User: What is the target, and where does the binder sit on it? The binder is an antibody Fv, with a heavy chain (HC) and a light chain (LC).

Target sequence: MTIRGIAESTLDAVLRNPGQIVTVKNGLVAYQSVVFSDTGPNMLIRVIVTHGELPLRVVTVYQTSKITKYWRAS

Starting design: VH: EVQLQQSGAELVRPGASVKLSCTASGFTFTKTYMHWVKQRPEQGLEWIGRINVMRGIIRYAPKFQDKATITADTSSNTAYLQLSSLTSEDTAVYYCTRIPLYRDDGMDYWGQGTTLTVSS VL: DIQMTQTTSSLSASLGDRVTISCRASQDVDDHLNWYQQKPDGTVKLLIYYADNLESGVPSRFSGSGSGTDYSLTISNLEQEDIATYFCQQVRSLPYTFGGGTKVEIK

Co-folded model of the target and the binder:
């Protein structure tokens, strides 16, 4: 099963072991990871969930090649 | 400060091999791609290939698949380009450059270039 | 392979001029397009990434525009230090490819 072109297994992997967890507007949190491509642009997978308790409630999922816009530098 | 320091100029004979080096400082070497680019006056810039230093995955342009070998040594923060069976067509300036893994693709820092001359 | 074409190999302009350099891709690169400056001494700098994003530390007189297969680099107010060769590069798919370069000179 895919959501917006993102496999459910990829969604689950990002939720289980995110590269970063960042706060977004309106009390939402993004679990996000970079997926490295061998042929095209790298993609950031962002899973937007409600701020709070388990189980996490997914509000939306998307991917973007604009990694610098969302990835916190460390 | 980010720096990519390349090895010095090379003068080699046809048929030999050469190994060029690129030593990185000022950033986390394992959080980058390292790329190699060839420049000849009449041919412009040609992308040779890259290594994802974190994952160890290497990709080459088809033209260089049988010519070039890219490696990296994380203990010395050094990327290497080995060129085999040298001919006059390999005479060029070779640049190393990086693309950080966690940003949009852009070769944001370049080494100074290494001039390779293949001559009898 | 995606071919990148810069049809103007050399151009001359006066200090203060607005200069536009064109770059065409053989197929859609979806804004995965960079611009580089190479000074006469061989030094290479990234100017623009992802078609129109200015790299940190690059003067604001540089800008990128375009989409699809047609892209441009504009220098709004040419300065002496802008004497260089400018290359576009697609990073949409491997192998990455560069345009042939456009040399900018002061007349």

Reply: The target is a DUF4258 domain-containing protein from Acidithiobacillus. The site takes in Val34 on a strand, the loop from Phe36 to Asn42, and a second stretch comprising Ser65, Lys66, the helical Ile67 to Lys69, and Trp71. Residues are numbered sequentially along each chain, and those without an HC or LC label belong to the target.

All structures and effects on binding here are computed estimates, not measurements. Each trial edits the best design so far, called the reference, and is compared with it.

User: How would HC Leu101His change the interaction with the target?

Reply: It is predicted to weaken it greatly, so the starting design remains the reference. HC Leu101, in CDR-H3, lies against the ring of Phe36. With histidine, the complex cannot be modelled reliably, so the new contacts are unknown. A polar, rigid ring is plausibly a poor substitute for leucine on this hydrophobic surface.

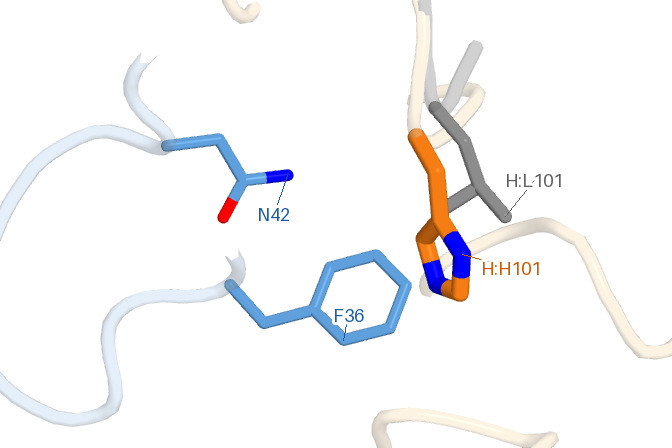
HC Leu101His beside Phe36 and Asn42, with the old side chain gray, the new one orange and target residues blue. The close-ups each come from a single predicted structure, whose polar contacts are dashed; some don't hold up in repeat predictions, and the text doesn't count them.

User: Should HC Tyr102Ser be considered a gain-of-binding variant?

Reply: No, it is predicted to lose a great deal of binding and is dropped. HC Tyr102, also in CDR-H3, spans a hydrophobic patch made of Val34, Phe36 and Trp71. The serine variant yields no dependable structure, but such a small, polar side chain is unlikely to cover that patch.

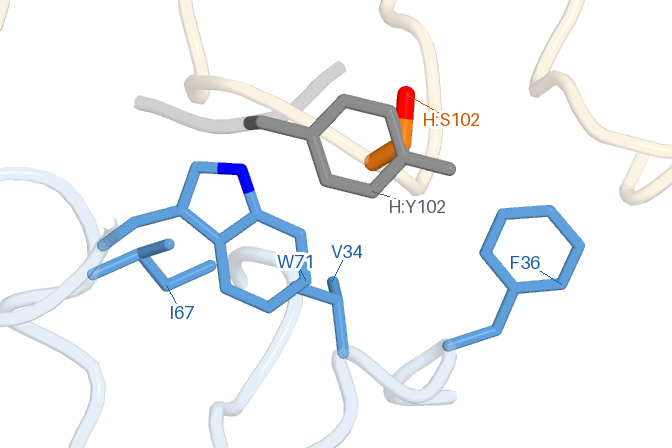
HC Tyr102Ser with Val34, Phe36, Ile67 and Trp71.

User: Does HC Asp104Glu compromise binding relative to the reference?

Reply: No, it is a predicted improvement and becomes the new reference. The CDR-H3 aspartate rests against Lys66 and Thr68 and hydrogen-bonds to the backbone of Ile67 and Thr68. Glutamate keeps all this, adds a hydrogen bond to the Thr68 side chain and packs against Ile67. LC Tyr50 also settles against Ser65.

Backbone NH groups at the start of a helix are good partners for a carboxylate, and the extra methylene probably lets it reach this spot more comfortably.

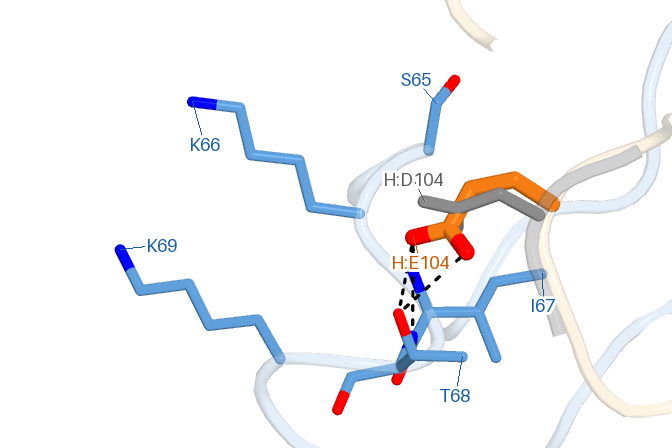
HC Asp104Glu with Ser65, Lys66, Ile67, Thr68 and Lys69.

User: Is HC Asn52Met a favourable change for binding the target?

Reply: Yes, it is predicted to be favourable, and it joins HC Glu104 in the reference. The CDR-H2 asparagine only grazes Phe36, whereas methionine packs against it. A flexible, nonpolar side chain can mould itself to an aromatic ring, which likely explains the gain.

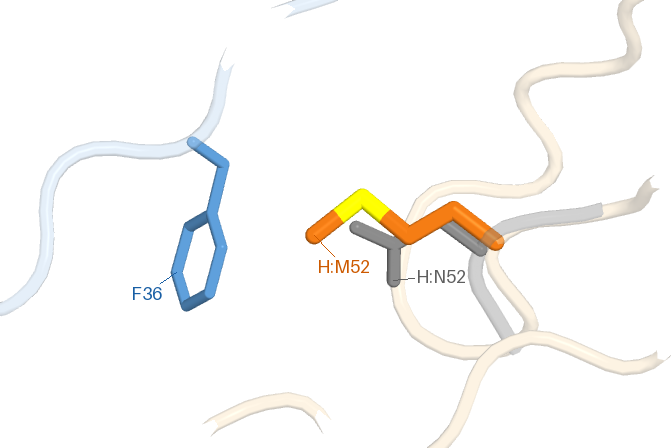
HC Asn52Met beside Phe36.

User: Does LC Val91Trp improve the binder's affinity?

Reply: Yes, predicted affinity improves, and the edit is carried forward. In CDR-L3, valine hardly reaches Pro41, while tryptophan lies against it. Proline rings pair well with aromatic faces, so the indole probably fills a gap usefully. HC Glu104 loses its packing against Ile67, but the design comes out ahead anyway.

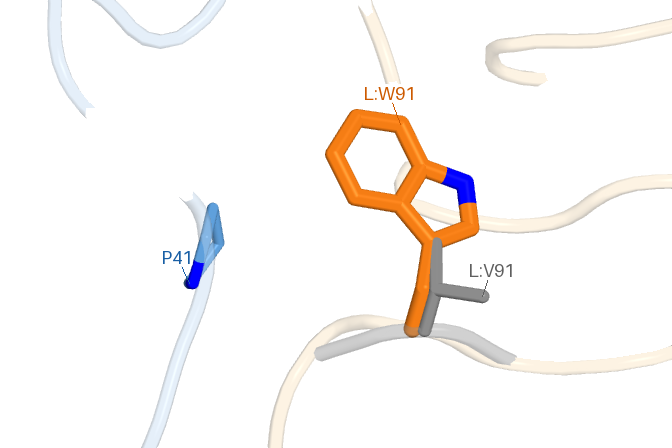
LC Val91Trp beside Pro41.

User: Explain whether LC Tyr50Asn gains or loses affinity compared with the reference.

Reply: It loses predicted affinity, so the tyrosine stays. LC Tyr50, in CDR-L2, hydrogen-bonds to Ser65 and leans on both Ser65 and Lys66. Asparagine keeps only a faint contact with Lys66. It can form hydrogen bonds, but seems too short to reach Ser65 from here.

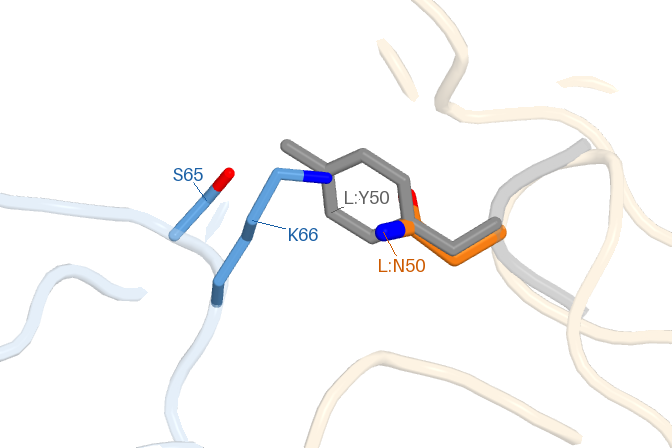
LC Tyr50Asn with Ser65 and Lys66.

User: What would HC Met52Tyr do to the interaction?

Reply: It is expected to weaken it sharply, and methionine is retained. Tyrosine still packs against Phe36, but HC Leu101 and HC Tyr102 lose their hold on that ring, and LC His32 leaves Pro41. New contacts form, from HC Tyr33 to Phe36 and Asn42 and from LC Trp91 to Ser65, without making up the difference. The bulky, rigid ring appears to crowd a space that methionine shares well with its neighbours.

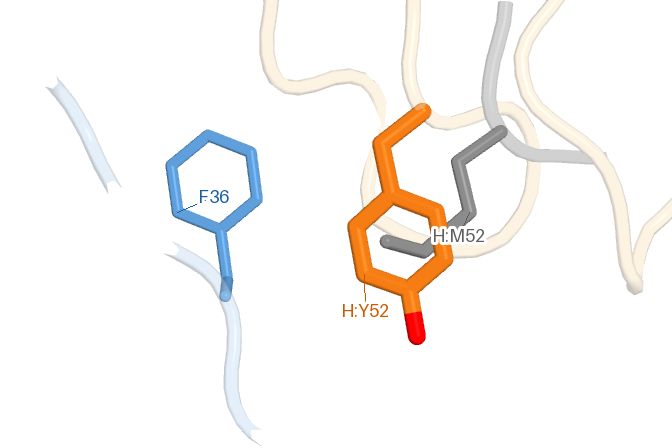
HC Met52Tyr beside Phe36.

User: Does HC Tyr33Trp count as a gain-of-binding variant?

Reply: No, the prediction is a large loss of binding, and the reference is unchanged. HC Tyr33, in CDR-H1, hydrogen-bonds to Asn42. Tryptophan does too, and it adds packing against Phe36.

Around it, however, the contacts rearrange. The salt bridge from HC Arg59 to Asp38 goes, as do the backbone hydrogen bond between LC Leu94 and Thr39 and the packing of LC His32 on Pro41. Instead, HC Arg50 and HC Arg59 bond to the backbone of Gly40 and Asp38 respectively, and the HC Pro100 backbone bonds to Asn42. The larger ring probably forces the target loop into a poorer fit.

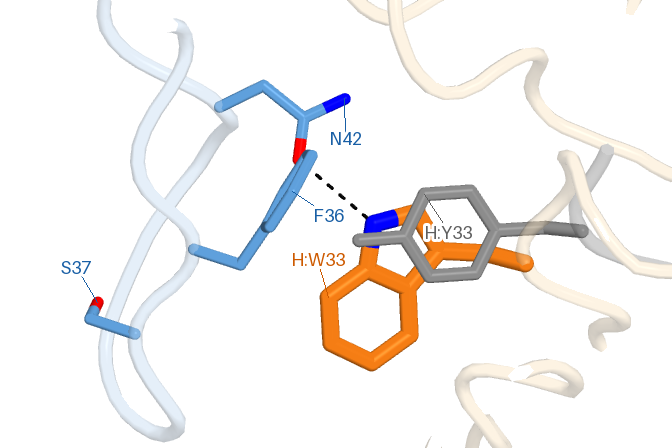
HC Tyr33Trp with Phe36, Ser37 and Asn42.

User: Is binding compromised by HC Leu101Lys?

Reply: Yes, severely, according to the prediction, so leucine stays. Lysine gives up leucine's packing on Phe36 and merely brushes Val34, Asn42 and Ile67. HC Tyr102 also comes away from Phe36, and LC His32 from Pro41. HC Tyr33 gains contact with Phe36 and Asn42, and HC Arg50 bonds to the Gly40 backbone, but this is not enough. As with histidine, a polar group seems ill-suited to this hydrophobic spot.

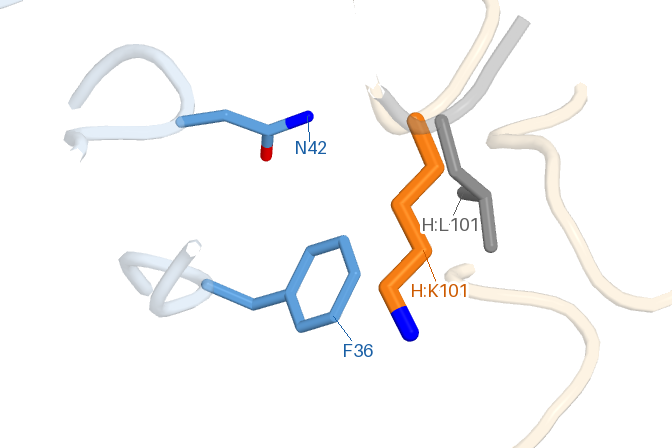
HC Leu101Lys with Phe36 and Asn42.

User: Could you say whether HC Arg59Lys is favourable?

Reply: It is predicted to be neutral, and the reference keeps arginine. HC Arg59, in CDR-H2, packs against Asp38 and forms a salt bridge with it. Lysine makes only marginal contact, while LC Leu94 picks up packing against Asp38. Either that contact and the retained positive charge compensate, or the salt bridge contributes little.

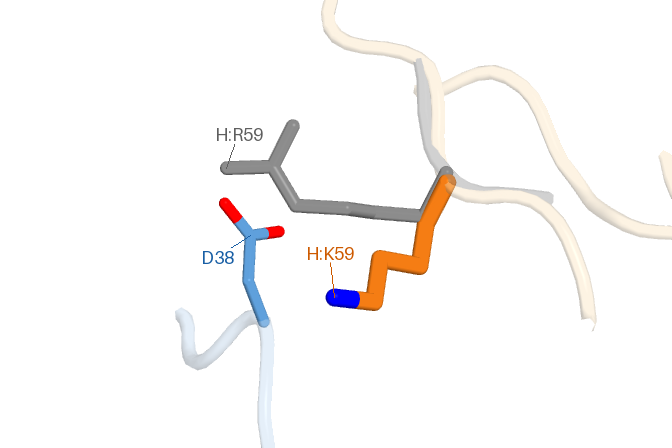
HC Arg59Lys beside Asp38.

User: Does affinity improve with LC Tyr50Gln?

Reply: No, predicted affinity holds about steady, and the edit is not adopted. Glutamine loses tyrosine's packing on Ser65 and Lys66 but preserves the hydrogen bond to Ser65, and LC His32 now lies against that serine. Since the shorter asparagine loses the bond and fares worse, reaching Ser65 appears to matter more than having a ring.

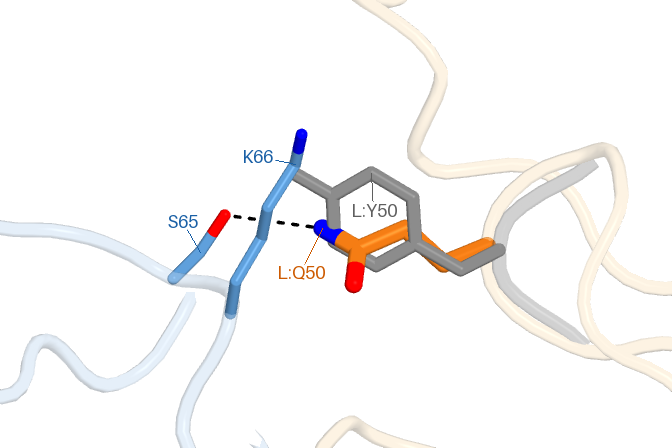
LC Tyr50Gln with Ser65 and Lys66.

User: Does the HC Leu101Asp variant gain or lose affinity?

Reply: It is predicted to lose affinity heavily and is set aside. Leucine's contact with Phe36 cannot be compared with anything, because the variant has no trustworthy modelled complex. Histidine, lysine and aspartate all fare badly here, which suggests a need for nonpolar packing that neither charge can meet.

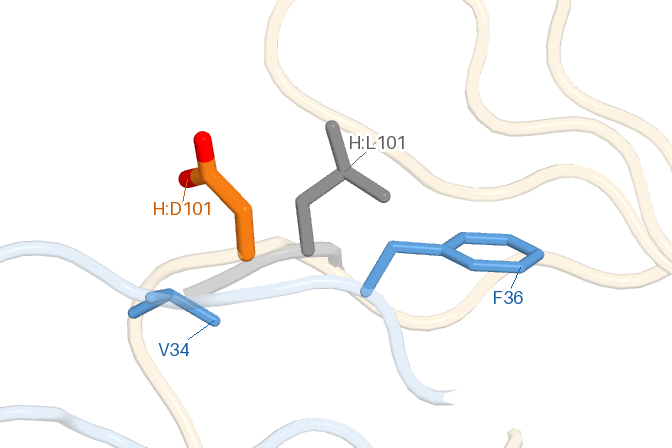
HC Leu101Asp with Val34 and Phe36.

User: How would HC Tyr33Met affect the interaction?

Reply: It would make it much weaker in the model, so tyrosine is kept. Methionine loses the hydrogen bond to Asn42 and scarcely meets that residue. HC Tyr102 slips off Phe36, and LC His32 off Pro41. New packing of HC Asp105 on Pro41, LC Trp91 on Ser65 and LC Leu94 on Gly40 does not compensate. Tryptophan keeps the Asn42 bond and also does poorly, so this position probably needs tyrosine's shape as well as its hydrogen bonding.

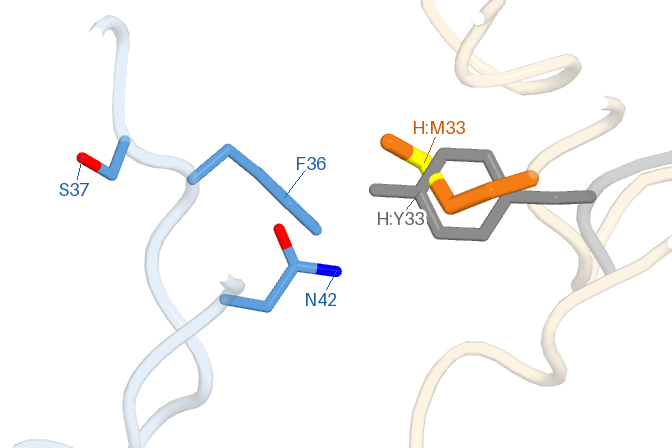
HC Tyr33Met with Phe36, Ser37 and Asn42.

User: Should LC Ser93Arg be classed as gaining binding?

Reply: No, predicted binding is essentially unchanged, and serine stays. At this CDR-L3 position, serine and arginine alike only skim Thr39 and Gly40. Neither target residue is charged, so the added length and charge apparently find nothing to engage.

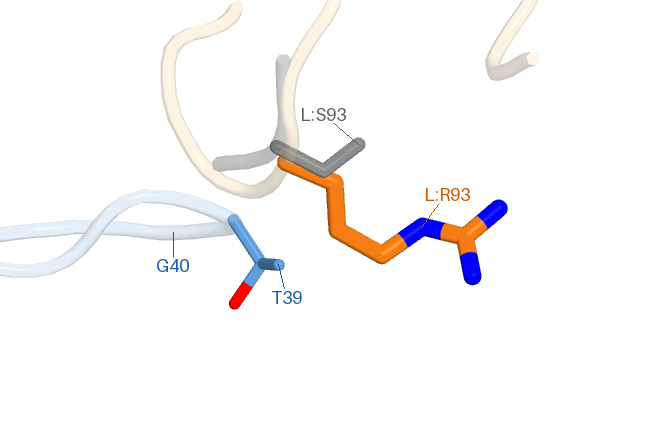
LC Ser93Arg with Thr39 and Gly40.

User: Does HC Tyr102Ser compromise binding when made on the current reference?

Reply: Yes, the predicted loss is again large, and the reference stands. Tyrosine covers Val34, Phe36 and Trp71, and with serine the binder once more has no reliable placement. The gains from HC Met52, HC Glu104 and LC Trp91 apparently cannot replace this aromatic anchor.

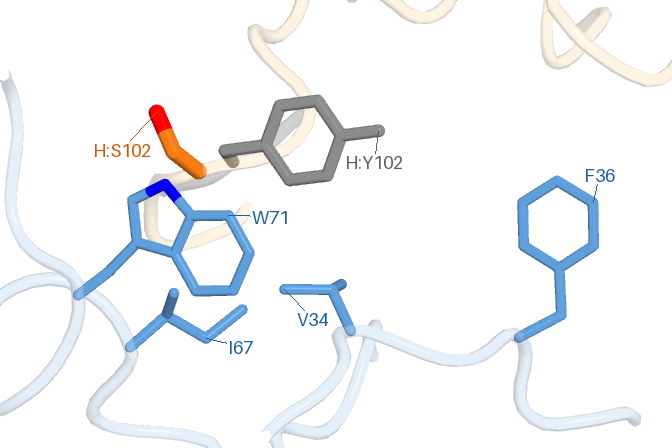
HC Tyr102Ser on the current reference, with Val34, Phe36, Ile67 and Trp71.

User: Would HC Arg103Tyr be a favourable change?

Reply: It is predicted to be neither helpful nor harmful, so arginine remains. In the reference, this CDR-H3 arginine makes only glancing contact with Ile67 and Thr68. Tyrosine packs against Thr68, and the contacts do not explain why that brings no benefit. The position may simply be peripheral.

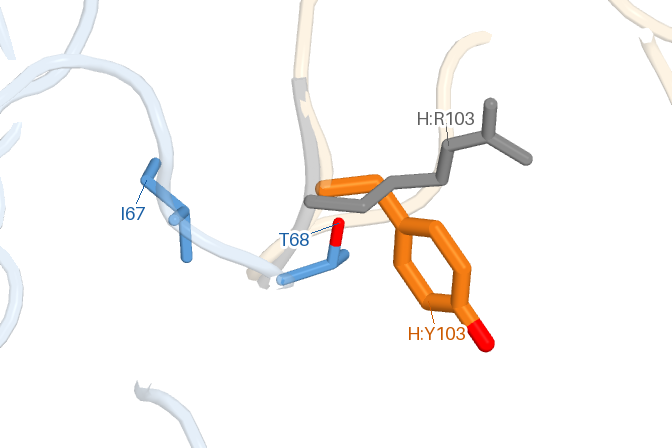
HC Arg103Tyr with Ile67 and Thr68.

User: Which design is best overall?

Reply: The one carrying HC Asn52Met + HC Asp104Glu + LC Val91Trp. It is predicted to bind far better than the starting design, and its interface is modelled with confidence.

Final design: VH: EVQLQQSGAELVRPGASVKLSCTASGFTFTKTYMHWVKQRPEQGLEWIGRIMVMRGIIRYAPKFQDKATITADTSSNTAYLQLSSLTSEDTAVYYCTRIPLYREDGMDYWGQGTTLTVSS VL: DIQMTQTTSSLSASLGDRVTISCRASQDVDDHLNWYQQKPDGTVKLLIYYADNLESGVPSRFSGSGSGTDYSLTISNLEQEDIATYFCQQWRSLPYTFGGGTKVEIK

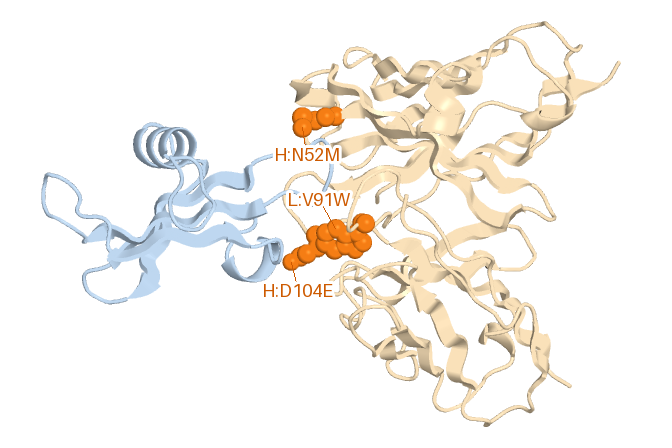
The whole final complex, with the target pale blue, the binder pale orange and the side chains that differ from the start as orange spheres.

User: What does this target want from a binder?

Reply: The predictions favour a snug hydrophobic cluster around Phe36: flexible methionine at HC 52, leucine at HC 101, and tyrosine at HC 102 extending to Val34 and Trp71. They also favour a broad aromatic face at LC 91 against Pro41.

Among the polar contacts, reach and fit appear to count most. Glutamate at HC 104 suits the helix start at Ile67 and Thr68, tyrosine at HC 33 suits Asn42, and LC 50 does best with a side chain long enough to hydrogen-bond to Ser65, such as tyrosine or glutamine. HC 59, HC 103 and LC 93 each tolerate the one substitution tried, without benefit.

The predictions argue against polar or charged residues at HC 101, serine at HC 102, asparagine at LC 50, a bulky ring at HC 52, and tryptophan or methionine at HC 33. Added bulk is favoured where it fills a gap and leaves the cluster around Phe36 intact.